# A minibinder against a thiol-disulfide oxidoreductase

We begin with a 73-residue minibinder, an N-terminal loop followed by three helices, set against a thiol-disulfide oxidoreductase from Alphaproteobacteria. Every structure and every change in binding here comes from a computational model, and none is an experimental observation.

The target: MKLPAALGDLPRPLYFFDGYCVLCSGFVAFCLARDPEGRLKFASAQSALGRRVLRELGLPDGTFDRTILLLDGDEVYLRSAAVLRSLRHLRGPVRWLRPLILVPAFLRDPLYALIARNRYRWFGRRPSCFVPTPQTRDRFIDL

The starting design: AAININPSNPELWNRYFTEHSLKVAREAAKEKDYISLSFAAFPALFHGYQIGRIEEVYEKVKEIYEEYRERRA

Structure prediction before any mutation:
Amino acid sequence: MKLPAALGDLPRPLYFFDGYCVLCSGFVAFCLARDPEGRLKFASAQSALGRRVLRELGLPDGTFDRTILLLDGDEVYLRSAAVLRSLRHLRGPVRWLRPLILVPAFLRDPLYALIARNRYRWFGRRPSCFVPTPQTRDRFIDL
Amino acid sequence: AAININPSNPELWNRYFTEHSLKVAREAAKEKDYISLSFAAFPALFHGYQIGRIEEVYEKVKEIYEEYRERRA
């Protein structure tokens, strides 16, 4: 999916996450630990920026209930592709998972959907939206 | 000031998931939901191992699977 010109002003790579999902915030923390150069920026799916991005992409308001989203270069990535694409910006052995992008999306995304559908039950829901530390706050857009 | 998400605090992360996943597994067994039981049992064992509780967690998972089999029968 191509990035619309209306979103060209945004920092990229930019990863949109569910701030109430324990699993999703855990992935953000995982990325922060493995990206010392600060290449990845993050935004809450619950933010005004998250709503703007869905609107500009023509995606339904409930899209973030089913998927995360990554803006990288001039492309938009969803579901398992967004997760795997994010890994290219990380250091360490996690990069060994990048070849999983060669697995066709029709195999990856049903598993992603199963996990996303059950994410709160299986992993928990935060009582309030995730808040970054002062040390990592500059990595987060539109808090 | 506490840092709620600190990649260097794996003890709290593992402790949370050990307990939460065991809770999910037990609920799933009562509901005869094999898929949720299996997706909860693995994280419980993995995170329990990371904090030195593997024997305790294994026995609890075994009991949960036995409860599942009894309810399915």
């Amino acid at each position: 999916m191509k990035l619309p010109a209306a979103l060209g002003d945004l920092p990229r790579p930019l990863y949109f996450f569910d701030g109430y999902c324990v699993l999703c915030s855990g992935f953000v923390a995982f990325c922060l630990a493995r990206d010392p150069e600060g290449r990845l920026k993050f935004a809450s799916a619950q933010s005004a920026l998250g709503r703007r991005v869905l609107r500009e992409l023509g995606l339904p308001d409930g899209t973030f209930d089913r998927t995360i989203l990554l803006l990288d270069g001039d492309e938009v990535y969803l579901r398992s592709a967004a997760v795997l694409r994010s890994l290219r910006h990380l250091r360490g052995p996690v990069r060994w998972l990048r070849p999983l992008i060669l697995v066709p999306a029709f195999l990856r995304d049903p598993l992603y959907a199963l996990i996303a559908r059950n994410r709160y039950r299986w992993f928990g829901r935060r009582p309030s939206c995730f808040v970054p530390t002062p040390q990592t706050r500059d990595r987060f857009i539109d808090l | 000031a506490a840092i709620n998400i600190n990649p260097s605090n794996p003890e709290l992360w593992n402790r949370y998931f050990t307990e939460h996943s065991l809770k999910v597994a037990r609920e799933a067994a009562k509901e005869k939901d094999y898929i949720s039981l299996s997706f909860a049992a693995f994280p419980a064992l993995f995170h329990g191992y990371q904090i030195g509780r593997i024997e305790e967690v294994y026995e609890k998972v075994k009991e949960i699977y036995e409860e599942y089999r009894e309810r399915r029968a």

The binder's loop lays I5 and P7 near the target's A29. From helix 1, W13, Y16 and F17 gather around the target's V22, while H20 hydrogen-bonds to its backbone. The binder's V24, I35, S36 and F39 surround the target's W122, and its E31 and D33 form salt bridges with the target's R121.

## The loop and the aromatic contacts

The first round is I5->M + F39->E. The binder's I5 rests on the target's S25, A29, R126 and F130, and F39 lies against L114 and W122. The pair is predicted to be strongly deleterious, and the model cannot place the binder with confidence. A charge on a hydrophobic patch is a plausible cause, though the methionine may contribute.

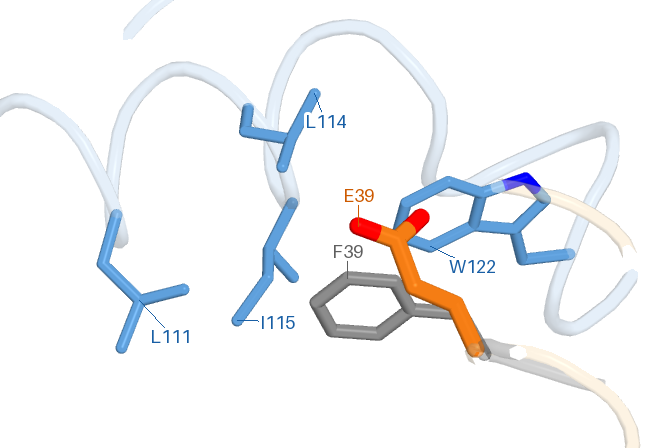
F39->E, with the variant laid onto the earlier pose near L111, L114, I115 and W122; in the close-ups, the old side chain is gray, the new one orange and the target's residues blue. In every panel, a dashed line is a polar contact in that particular model; the text counts only contacts that most of the models share.

Next comes Y16->M, at a tyrosine that touches the target's V22 and hydrogen-bonds to the backbone of F123. The prediction is strongly deleterious, with no reliable pose. Methionine keeps some hydrophobicity but has neither ring nor hydroxyl, so it probably cannot do both jobs.

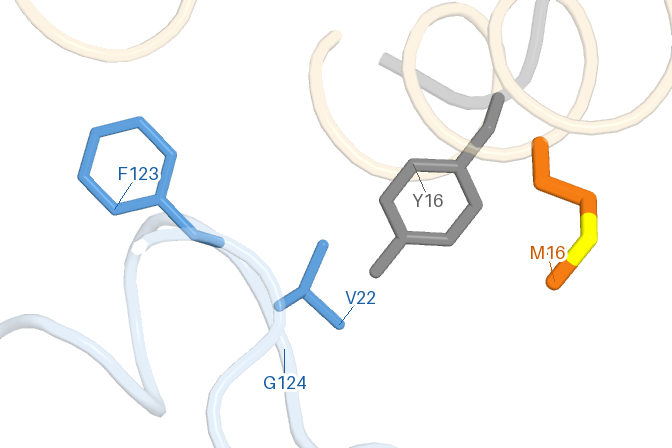
Y16->M beside the target's V22, F123 and G124.

Now take F17->W + H20->D. F17 contacts the target's V22 and F123, while H20 leans on F123 and hydrogen-bonds to the backbone of R121, W122 and G124. Together they are predicted to be severely deleterious, leaving the binder's position uncertain. Aspartate cannot normally donate hydrogen bonds as histidine does, and tryptophan may crowd the site, but we cannot separate the two effects.

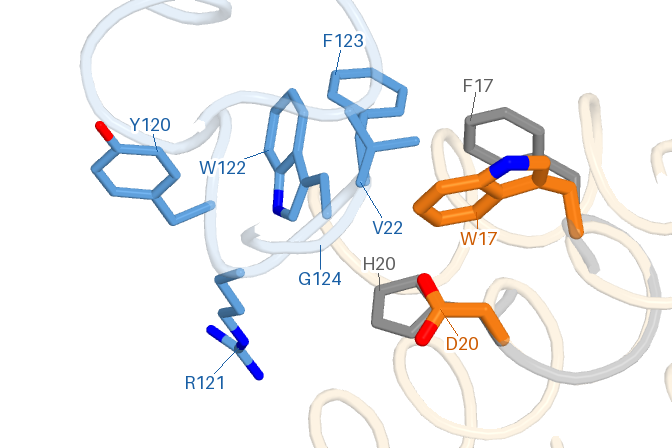
F17->W + H20->D, laid onto the earlier pose, with the target's V22 and Y120 through G124.

In W13->F + H47->F, the tryptophan covers the target's V22 and G26, and the histidine has no lasting contact. This combination is predicted to be highly deleterious, and no dependable complex emerges. Glycine leaves room for a broad ring, which phenylalanine may fill less well, although H47->F could also matter.

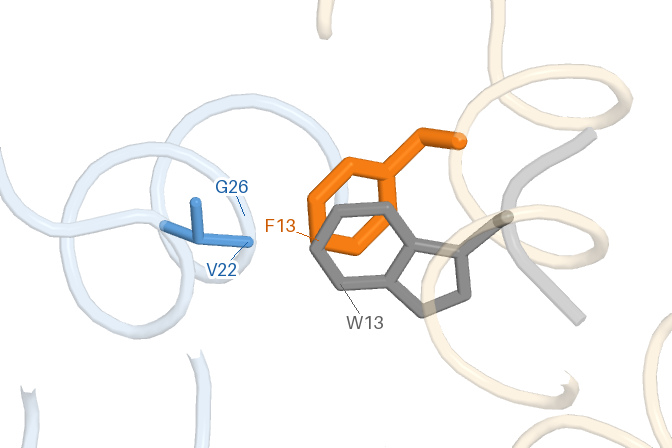
W13->F next to the target's V22 and G26.

The same mutation returns in W13->F + P43->L, again replacing the ring over V22 and G26, now along with a helix 2 proline that makes no regular target contact. The prediction is again strongly deleterious, without a trustworthy pose. Suspicion falls on the shared W13->F, but it is never tried alone, and replacing a proline could reshape the helix.

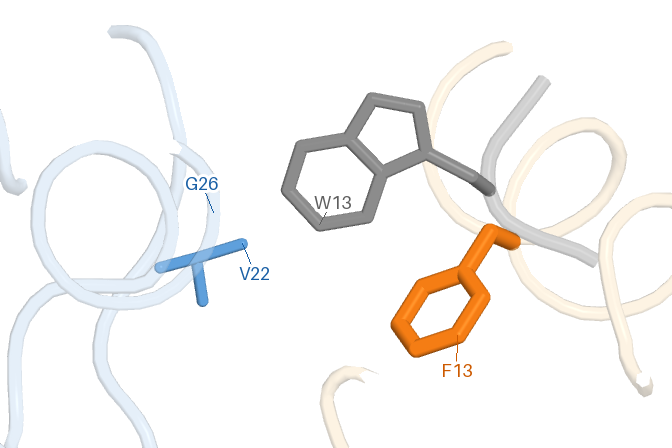
W13->F with the target's V22 and G26, in the variant that also carries P43->L.

## Around R121 and along the periphery

E31->L replaces one of the two binder acids paired with the target's R121. Even with D33 still present, it is predicted to be very deleterious, and the binder has no well-defined placement. Leucine cannot balance an arginine's charge, which suggests that one acid is too little here.

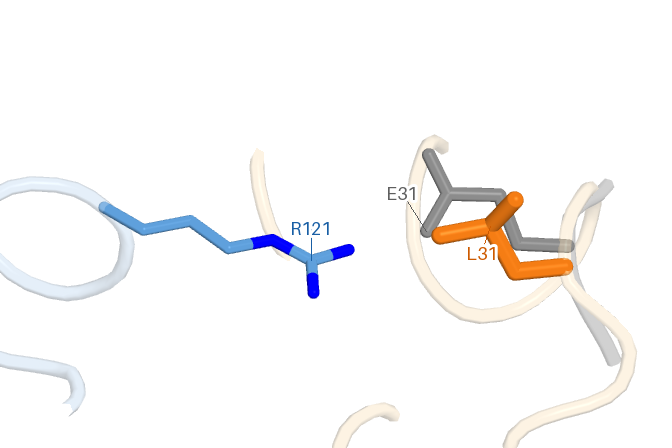
E31->L, laid onto the earlier pose, beside the target's R121.

E70->K reverses a charge on helix 3, at a residue with no steady target contact. It is predicted to be neutral. The lysine stays clear of the target too, which probably explains the indifference, and we keep E70.

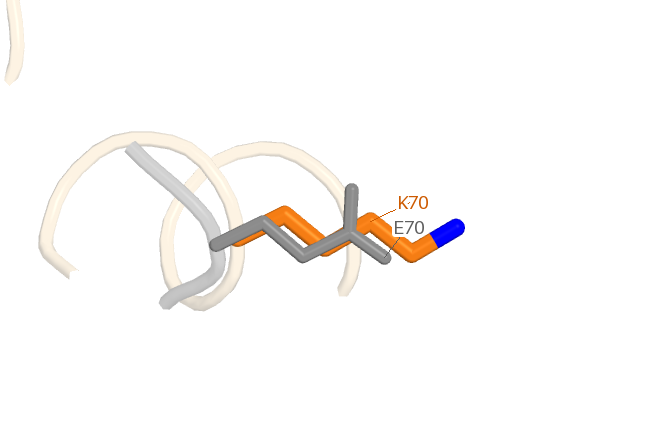
E70->K, with no target residue near enough to draw.

Consider S21->N + S36->Q. S21 has no persistent contact, whereas S36 sits against the target's W122 and hydrogen-bonds to both R121 and W122. A strongly deleterious effect is predicted, and the model finds no convincing pose. Glutamine can form hydrogen bonds but may be too long for the serine's space; the asparagine's share is unknown.

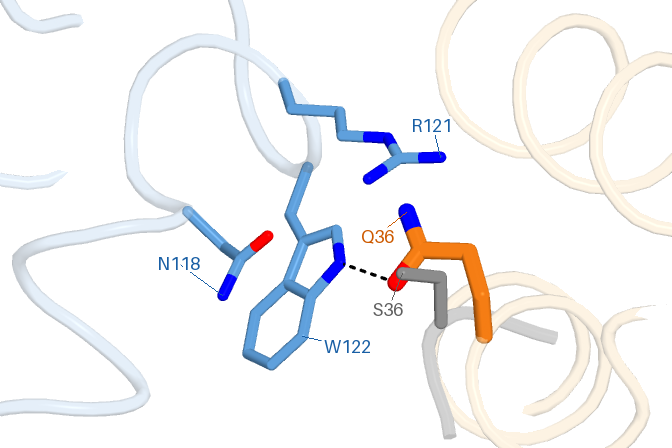
S36->Q among the target's N118, R121 and W122.

Back in the loop, I5->T changes only the isoleucine that touches the target's S25, A29, R126 and F130. This is predicted to be sharply deleterious, with the docking left unresolved. Threonine is also branched, but smaller and more polar, so the starting design seems to rely on hydrophobic bulk here.

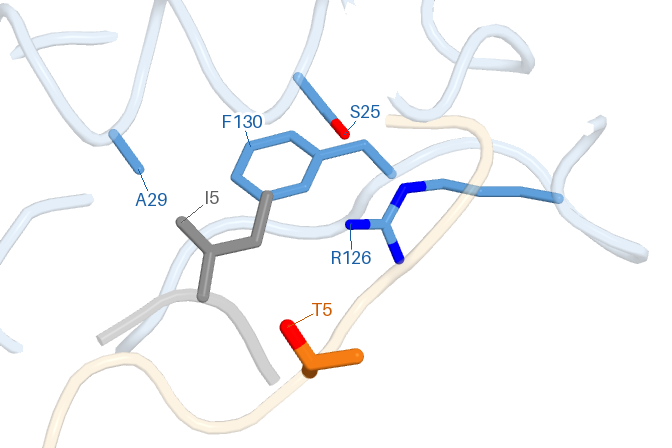
I5->T, laid onto the earlier pose, with the target's S25, A29, R126 and F130.

L12->E puts an acid on helix 1, where the leucine makes no consistent target contact. The mutation is predicted to be beneficial, and this becomes the best design so far. E12 does not engage the target either, but the binder's N4 now touches P127 and hydrogen-bonds to S128, and P7 reaches F130. H20 gives up its bond to the backbone of G124. The gain may come indirectly from a better-seated loop, though the contacts do not show how E12 would cause that.

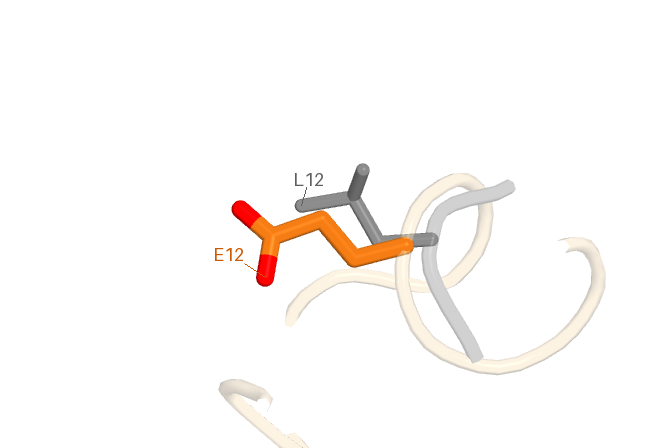
L12->E, with no target residue close enough to be shown.

On this new background we try F17->L + S36->W, changing the ring against the target's V22 and F123 and the serine bonded to R121 and W122. The pair is predicted to be strongly deleterious, and no credible arrangement is found. Like glutamine, tryptophan may be too large for position 36, but the leucine could be involved as well.

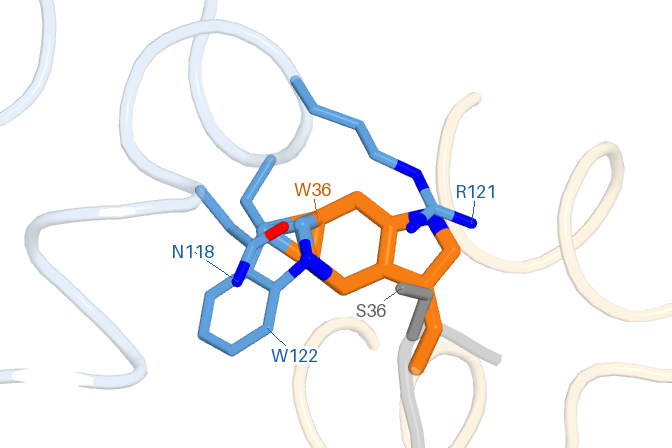
S36->W beside the target's N118, R121 and W122.

K60->A trims a helix 3 lysine that has no stable contact with the target. The predicted effect is neutral. Alanine makes no contact either, consistent with a position outside the interface, and K60 stays.

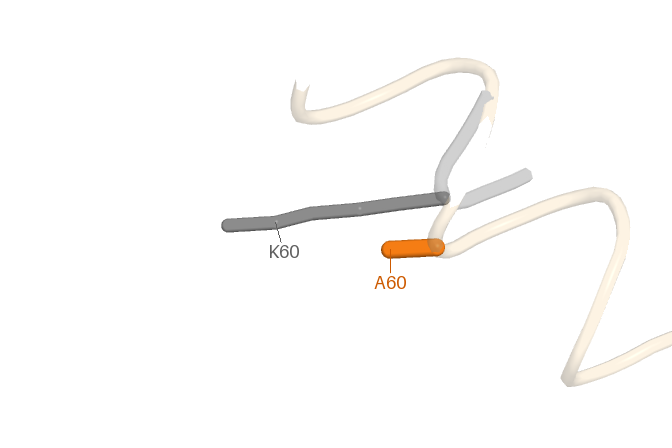
K60->A, with no target residue within drawing range.

## The N-terminus and the faces of F123 and W122

A2->P + F17->M alters an alanine that only grazes the target's P127, together with the phenylalanine on V22 and F123. The combination is predicted to be beneficial, and both mutations join L12->E in the best design so far. P2 still just brushes P127, and M17 keeps the contact with F123 but not V22. Elsewhere, N4 gains a hydrogen bond to the target's R126, and H20 recovers its bond to G124. Proline may steady the loop, or flexible methionine may let helix 1 settle; neither can be credited alone.

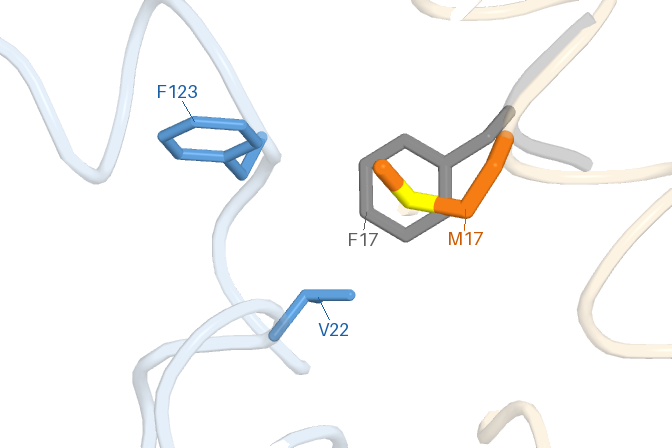
F17->M alongside the target's V22 and F123.

V24->E changes a valine that rests on the target's W122. The model predicts a highly deleterious effect and settles on no firm pose. Although the target's R121 is nearby, the likely cost of burying a carboxylate against the tryptophan seems to outweigh any attraction.

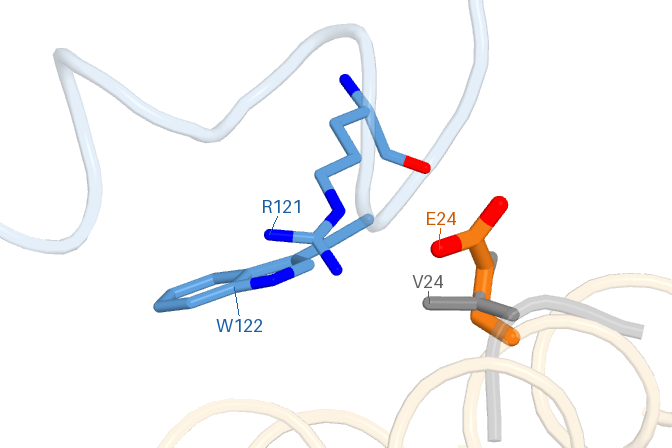
V24->E near the target's R121 and W122.

With S8->L, we enlarge a loop residue that only skims the target's A29. This is predicted to be neutral. L8 does pack against the target's A29 and L32, but N4 loses its hydrogen bond to R126, and the two changes may cancel. Added contact need not mean a better design, and S8 remains.

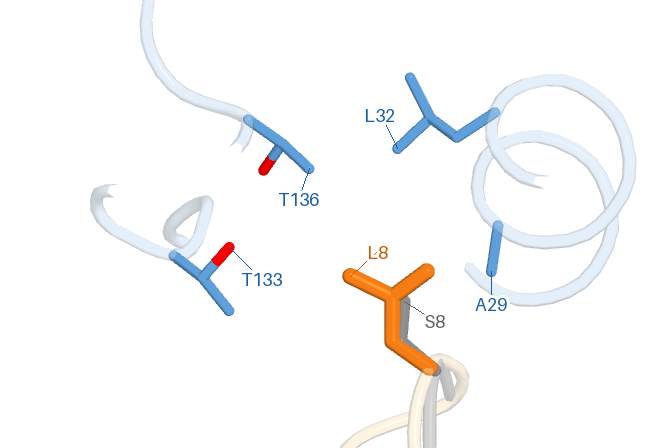
S8->L with the target's A29, L32, T133 and T136.

F39->L acts on a ring that, in the best design so far, spans the target's L111, L114, I115 and W122. The mutation is predicted to be severely deleterious, with no assured placement of the binder. Since leucine is also hydrophobic, the patch probably needs the reach and flat face of a ring, which the earlier glutamate also lacked.

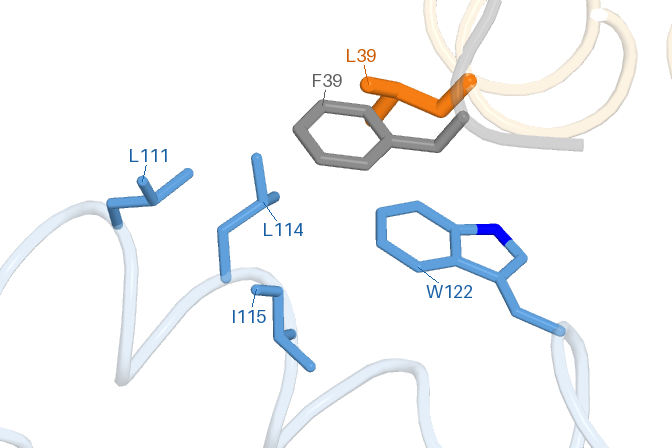
F39->L against the target's L111, L114, I115 and W122.

At the tip of the chain, A1->E replaces an alanine whose backbone hydrogen-bonds to the backbone of the target's R125. The prediction is plainly deleterious, though less so than for F39->L. E1 holds no steady contact, and F39 loses touch with the target's I115. Perhaps the terminus shifts and tilts the binder, but the contacts leave the link unexplained.

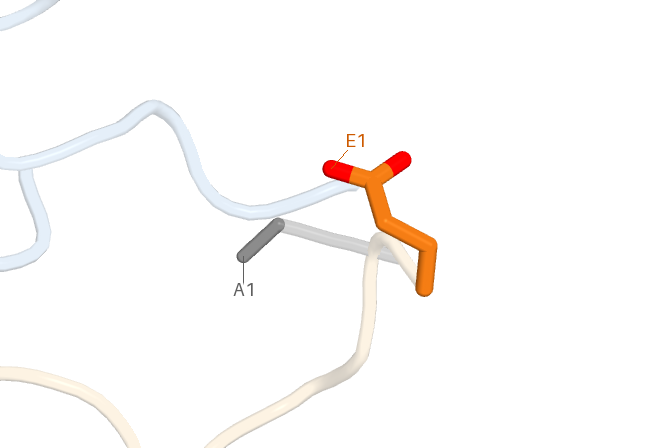
A1->E, with the old binder laid onto the new pose and no target residue near enough to draw.

A40->S adds a hydroxyl next to F39, at an alanine with no sustained target contact. It is predicted to be beneficial, and we carry it into the best design so far. S40 has no steady contact of its own, but the binder's I35 now reaches the target's L114. A small adjustment of helix 2 is a possible explanation.

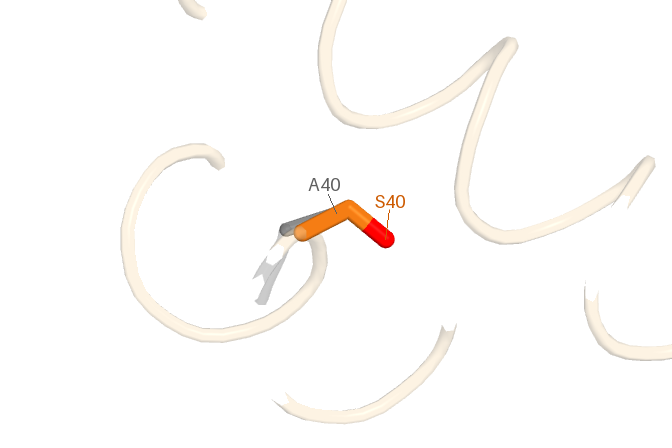
A40->S, with no target residue close enough to appear.

Then comes N4->D + H20->L. N4 touches the target's P127 and hydrogen-bonds to R126 and S128, while H20 lies on F123 and bonds to the backbone of R121, W122 and G124. A strongly deleterious effect is predicted, and the pose becomes unreliable. Leucine, like the earlier aspartate, cannot reproduce the histidine's bonds, though losing the amide of N4 may also count.

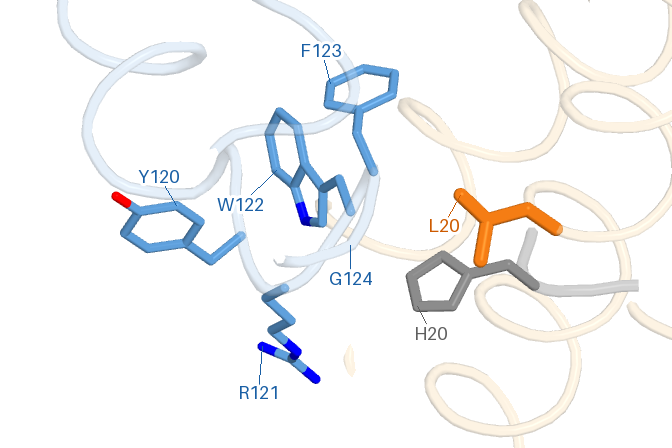
H20->L beside the target's Y120, R121, W122, F123 and G124.

## The interface as a whole

The best design overall carries A2->P + L12->E + F17->M + A40->S. It is predicted to be a large improvement on the start, and its interface is modelled with confidence.

Its sequence: APININPSNPEEWNRYMTEHSLKVAREAAKEKDYISLSFSAFPALFHGYQIGRIEEVYEKVKEIYEEYRERRA

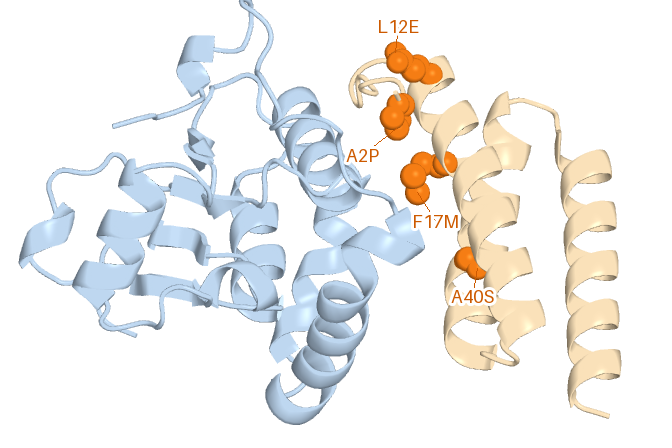
The final complex, with the target pale blue, the binder pale orange and the side chains that differ from the start as orange spheres.

So what does this target want? The predictions favor enclosing its W122 with a compact hydrophobic residue at binder position 24 and an aromatic ring at 39, and keeping the acid at 31 for its R121. Around its V22 and F123, they favor tyrosine at 16 and accept methionine at 17. I35 and D33 complete these contacts, though neither is varied. Tryptophan at 13, histidine at 20 and a small hydrogen-bonding serine at 36 also look worth keeping, with the caution that they change only in paired mutations.

In the loop, the predictions favor A1 and isoleucine at 5, although I5 ends up contacting the target's R126 through its backbone, while P7 covers S25, A29 and F130 and N4 bonds to R126 and S128. They argue against acids facing W122, smaller replacements for the rings at 16 and 39, and probably bulk at 36. The two helix 3 mutations make little difference, and the predicted gains come largely from beside the interface, where polar residues at 12 and 40 appear to help their neighbors meet the target.